Scientist: The target is a DUF507 domain-containing protein.

Target sequence: MGLSRGKINHLSQLIVDGLENVPGVMFYEDDNDIRLEVVRALNEALKVEDEIDAFVRKKLNSYAKPLPEGSREWDVLYDKFYDEEVDKRLV

Starting binder: SEEEAALEAVLGEALRQAYARAEADGGVDPEIVELLRSLVEGHAAGKDTSILKRLRPVLKKIMKFVPQ

A model of the two together, with the target as the first chain:
Amino acid sequence: MGLSRGKINHLSQLIVDGLENVPGVMFYEDDNDIRLEVVRALNEALKVEDEIDAFVRKKLNSYAKPLPEGSREWDVLYDKFYDEEVDKRLV
Amino acid sequence: SEEEAALEAVLGEALRQAYARAEADGGVDPEIVELLRSLVEGHAAGKDTSILKRLRPVLKKIMKFVPQ
């Protein structure tokens, strides 16, 4: 999942707008600082997701009889290994 | 705890609002719309994705819980 910088910025703005519309909530930071914190969090999460994707693909490709990417069986194993790796990492 | 429940309620509502805004705005990249939908659905289902895990500490840092 490799969102461009522009898409990350747009996503962060949508989330910040959503936060500002939650009734009864006030924030310690001004809007720009909140957006920068959200951008940083998104970048870190997506970086970790890219690392996990690469790890799982390397694992799947290392089998003696690797499944074709995109096959139903490949998708099932990819999802399984991806979820397991997410659980192993503190993300 | 009461603070954790409030944080989750704020996070869920913010994501729902972001998704609703993105869906109503025809200019938002479909990849962003789908990501927001996945976040809303995952949060509602109690799933803890990488993005949700990273957003919680941000909310804890920046939120001022207003006493009633």

All structures and binding effects here are computed predictions, not experimental measurements.

What does Ile51His do in the binder's third helix?

Colleague: The modelled interaction gets weaker. Histidine keeps isoleucine's contact with target Leu42, adds Ala45 and hydrogen-bonds to Glu49. A polar ring may suit that greasy patch too poorly for the bond to compensate.

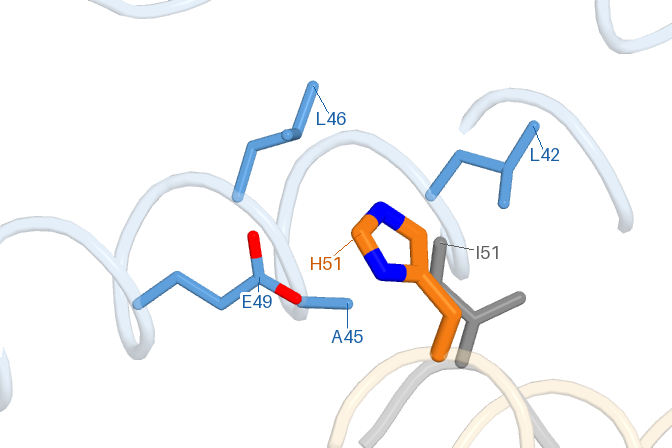
Ile51His with target Leu42, Ala45, Leu46 and Glu49, showing the old side chain in gray, the new in orange and target residues in blue. Each close-up shows one of several predicted models, with close polar atoms joined by dashes; only those that persist from model to model count as bonds in the text.

Scientist: How about Gln17Thr and Arg21Asn in the first helix, with Lys64Val in the tail?

Colleague: Predicted binding is about the same, so the starting design stays. The shorter residues at 17 and 21 lose target Asn21 and nearly lose target Leu14, respectively. Valine preserves the backbone hydrogen bond to target Met26, which needs no particular side chain.

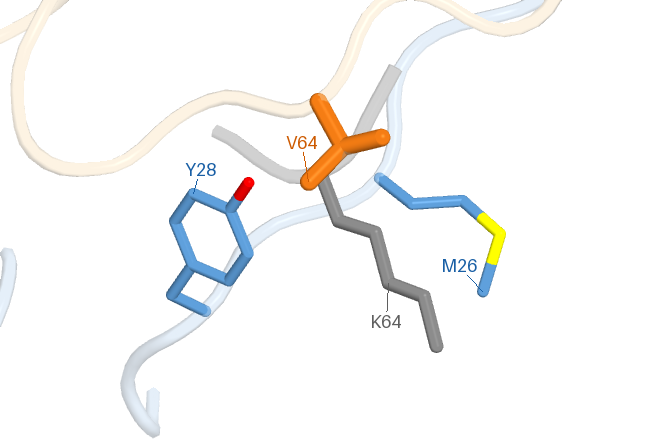
Lys64Val with target Met26 and Tyr28.

Scientist: And Ser50Pro, in the third helix?

Colleague: This variant is predicted to bind more tightly and becomes the best design so far. Serine touches only target Glu49, whereas proline also meets Ala45, Val48 and Val86, probably covering that nonpolar surface better. Binder Lys47 also gains a salt bridge to target Asp83.

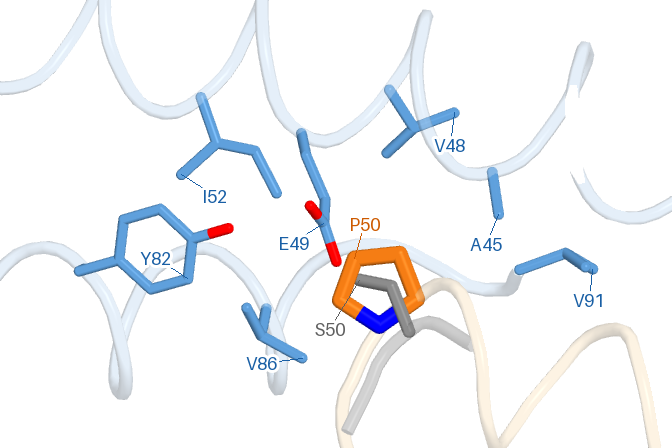
Ser50Pro with target residues including Ala45, Val48, Glu49 and Val86.

Scientist: What about adding Arg54Leu, one turn along?

Colleague: The modelled interaction gets stronger, so it is kept. Leucine gives up target Ala41 and a salt bridge to Glu44, but still touches Glu44 and Ala45 and reaches Leu90. Binder Pro50 also trades target Val48 for Leu90, suggesting a hydrophobic cluster worth more than the charge pair.

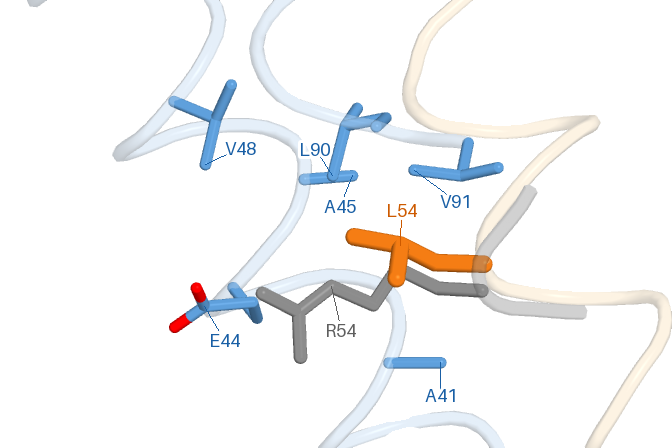
Arg54Leu with target residues including Ala41, Glu44, Ala45 and Leu90.

Scientist: Further down that helix, what does Leu59Asn do?

Colleague: It weakens the modelled interaction, and leucine stays. Leucine rests against target Leu19, which asparagine scarcely reaches, so the likely cost is lost hydrophobic contact.

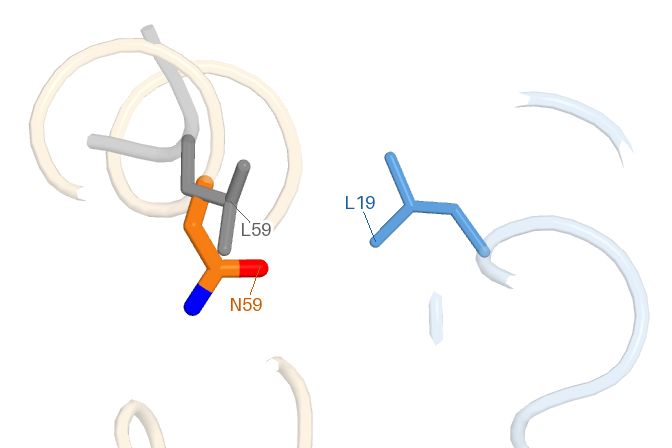
Leu59Asn with target Leu19.

Scientist: Suppose Gln17Ser and Ala22Tyr come with Leu35Phe in the second helix?

Colleague: Predicted binding hardly moves, and none is kept. Tyrosine reaches target His10 and Leu14, and phenylalanine extends from target Leu11 to Leu3 and Leu42. However, serine withdraws from target Gly18 and Asn21, and binder Val28 and Ile32 lose target His10. Gains and losses may cancel.

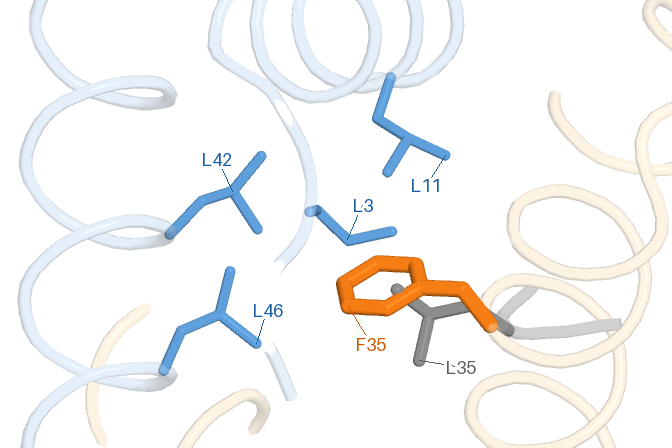
Leu35Phe with target Leu3, Leu11, Leu42 and Leu46.

Scientist: What about Ala14Leu and Gln17Asn in the first helix, plus Ile62Val in the third?

Colleague: Together they are predicted to bind more tightly, and all three join the best design so far. Binder Leu14 meets target Ile15 and Leu19 instead of Gly18 and Leu19, plausibly filling hydrophobic space. Asparagine hydrogen-bonds to the backbone of target Gly18. Valine loses target Phe27 but keeps Glu29, Ile34 and the backbone bond to Tyr28. No single mutation can take the credit.

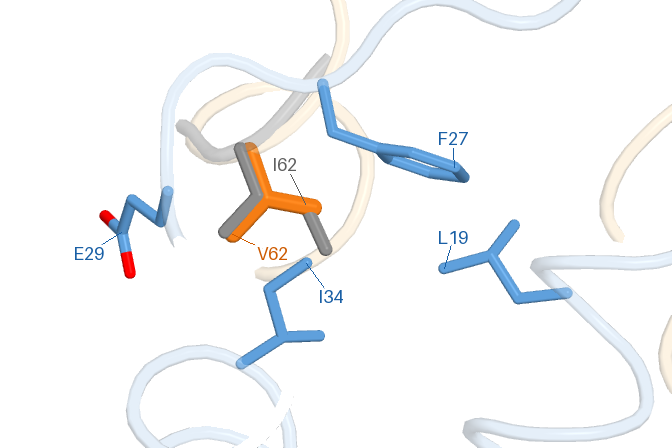
Ile62Val with target Leu19, Phe27, Glu29 and Ile34.

Scientist: How do Asn17Gln, Ala18Thr and Ile51Asp fare?

Colleague: The modelled interaction gets far weaker, so they are dropped. Glutamine loses the bond to target Gly18, threonine adds contact with target Ile15, and the binder shifts position. Aspartate leaves target Leu42 and Ala45 and sits near Glu49. Repulsion between those negative charges may contribute, though this variant doesn't isolate it.

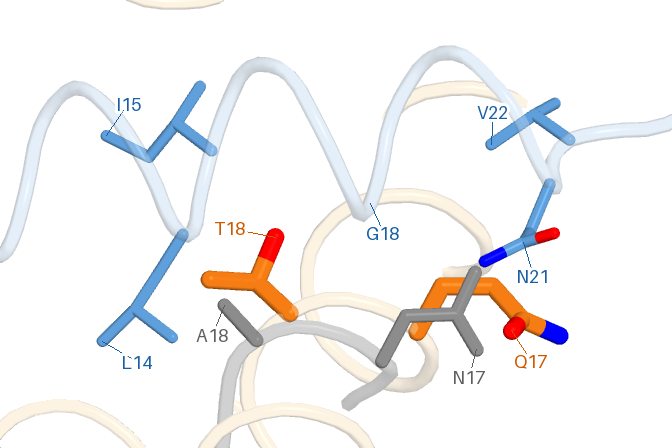
Asn17Gln and Ala18Thr with target Leu14, Ile15, Gly18, Asn21 and Val22.

Scientist: And Ile32Tyr, in the second helix?

Colleague: That variant is predicted to bind more weakly, so isoleucine remains. Tyrosine keeps target Lys7 and His10 and hydrogen-bonds to the Lys7 backbone, but loses Leu11. The hydrophobic contact seems to matter more than the new bond.

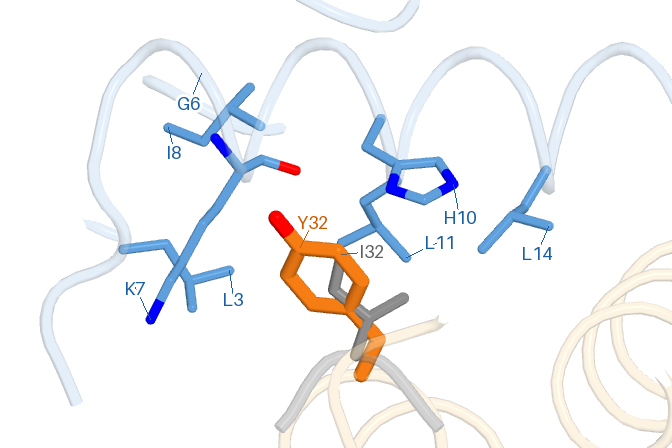
Ile32Tyr with target residues including Lys7, His10 and Leu11.

Scientist: What happens with Arg21Leu?

Colleague: The modelled interaction is essentially unchanged, and arginine stays. The side chain swaps contact with target Leu14 for Asp17, apparently an even exchange.

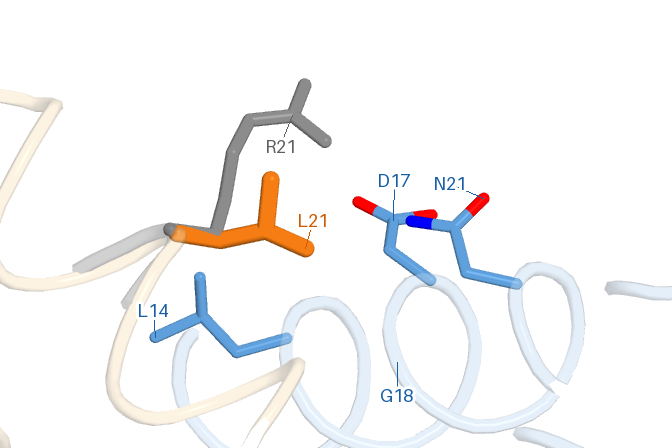
Arg21Leu with target Leu14, Asp17, Gly18 and Asn21.

Scientist: How about Leu14Gln, Ala18Ile and Ala22Trp, along the first helix?

Colleague: Predicted binding is much weaker, and none carries forward. Glutamine leaves target Ile15 and Leu19 for Val22. Isoleucine only grazes target Leu14, while tryptophan touches it as both alanines do. Binder Asn17 also loses its bond to target Gly18. A lost hydrophobic anchor or added bulk could be responsible.

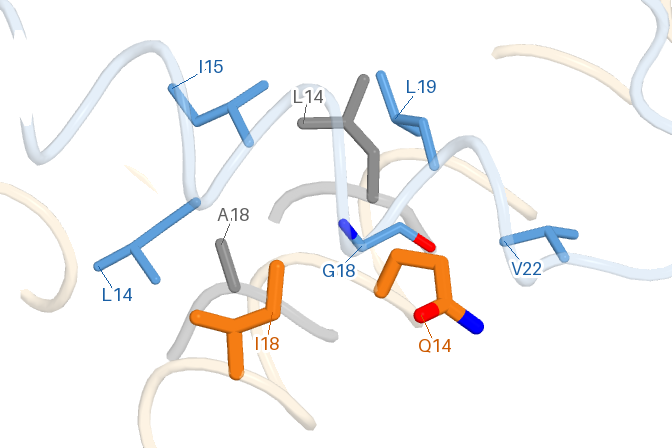
Leu14Gln and Ala18Ile with target Leu14, Ile15, Gly18, Leu19 and Val22.

Scientist: What do Ala18Gly, Ile32Gln and Leu59Phe do together?

Colleague: They make the modelled interaction far weaker and are set aside. Glycine nearly loses target Leu14 and may loosen the helix. Glutamine hydrogen-bonds to target Lys7 and His10 but, like tyrosine, loses Leu11. Phenylalanine keeps target Leu19 and adds Ile15 and Val38, though its own effect can't be separated.

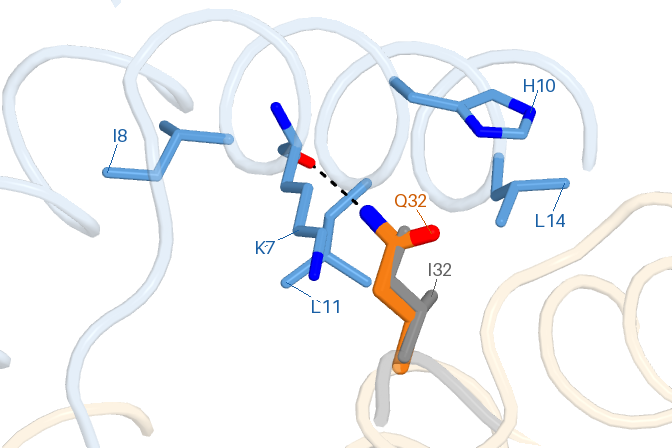
Ile32Gln with target Lys7, Ile8, His10, Leu11 and Leu14.

Scientist: And Lys53Val, in the third helix?

Colleague: It is predicted to bind about as tightly, so lysine stays. Valine still touches target Leu90 but loses the bond to its backbone, the Val86 contact and the Asp87 salt bridge. The contacts don't explain why that costs so little.

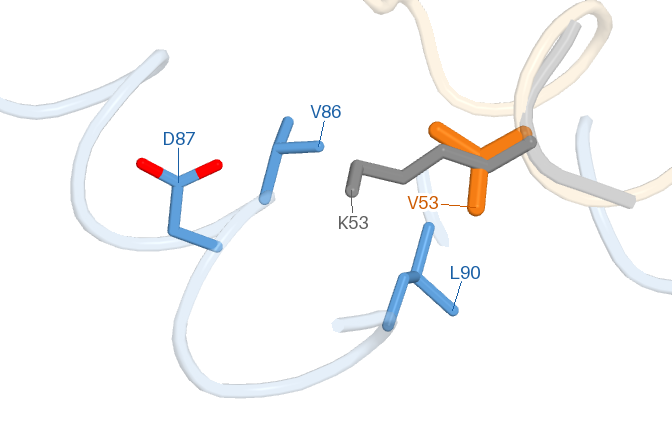
Lys53Val with target Val86, Asp87 and Leu90.

Scientist: What does Arg21Tyr do?

Colleague: Predicted binding holds level, and the mutation isn't kept. Tyrosine exchanges target Leu14 for Asp17, Gly18 and a hydrogen bond to Asn21. With the asparagine and leucine results, this suggests binder position 21 is tolerant.

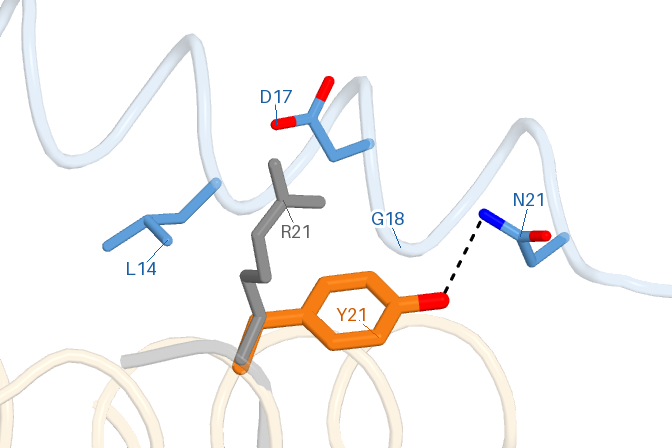
Arg21Tyr with target Leu14, Asp17, Gly18 and Asn21.

Scientist: How does Ile51Trp compare with the best design so far?

Colleague: Its modelled interaction is weaker, so isoleucine stays. Tryptophan keeps target Leu42 and Ala45, adds Leu46 and hydrogen-bonds to Glu49, while binder Pro50 trades target Ala45 for Val48. Considering histidine and aspartate too, this site seems to prefer a compact aliphatic side chain.

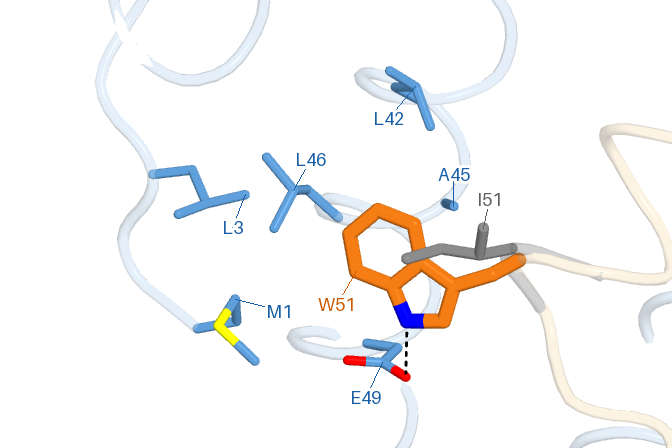
Ile51Trp with target residues including Leu42, Ala45, Leu46 and Glu49.

Scientist: And Val66Thr, in the tail?

Colleague: There is no real change in predicted binding, and valine remains. Threonine loses target Gly24 and Val25 and finds no lasting partner, while binder Lys64 picks up target Phe27. Those valine contacts probably contribute little.

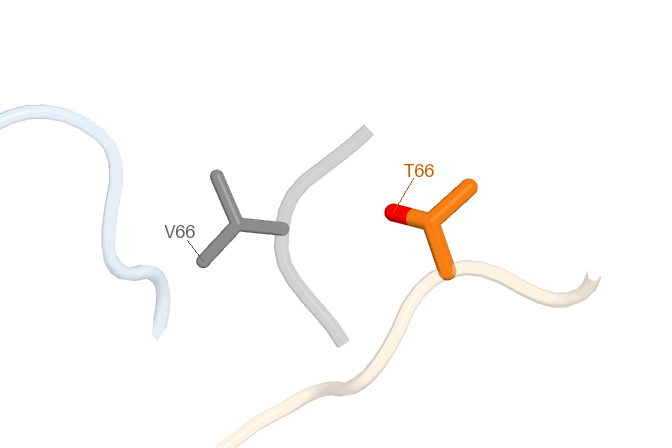
Val66Thr, with the old binder overlaid on the new pose and no target residue near enough to draw.

Scientist: Which design is best overall?

Colleague: The one carrying Ala14Leu, Gln17Asn, Ser50Pro, Arg54Leu and Ile62Val. It is predicted to bind far more tightly than the start, with a confidently modelled interface.

Final binder: SEEEAALEAVLGELLRNAYARAEADGGVDPEIVELLRSLVEGHAAGKDTPILKLLRPVLKKVMKFVPQ

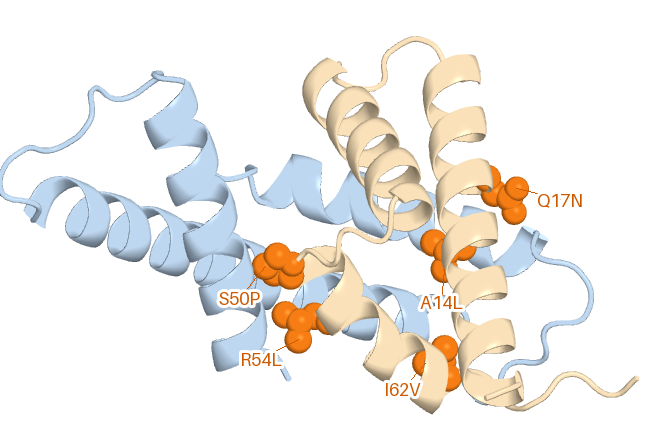
The final complex, with the target pale blue, the binder pale orange and side chains that differ from the start as orange spheres.

Scientist: So what does this target want from a binder?

Colleague: The predictions favor moderately sized nonpolar side chains across all three helices. Binder Pro50, Ile51 and Leu54 cover the patch around target Leu42, Ala45 and Leu90. Binder Ile32 meets target Leu11, and binder Leu59 meets target Leu19. Single mutations support each of those choices.

Combined mutations also point, less certainly, to leucine at binder position 14, asparagine at 17 for its hydrogen bond, and alanine at 18, with valine acceptable at 62. Binder positions 21, 53 and 66 tolerate the substitutions tried.

The predictions argue against polar replacements at the hydrophobic anchors, bulky rings at binder positions 32 and 51, and probably negative charge near target Glu49. At those two positions, an extra hydrogen bond does not appear to repay the loss of a well-fitting aliphatic side chain.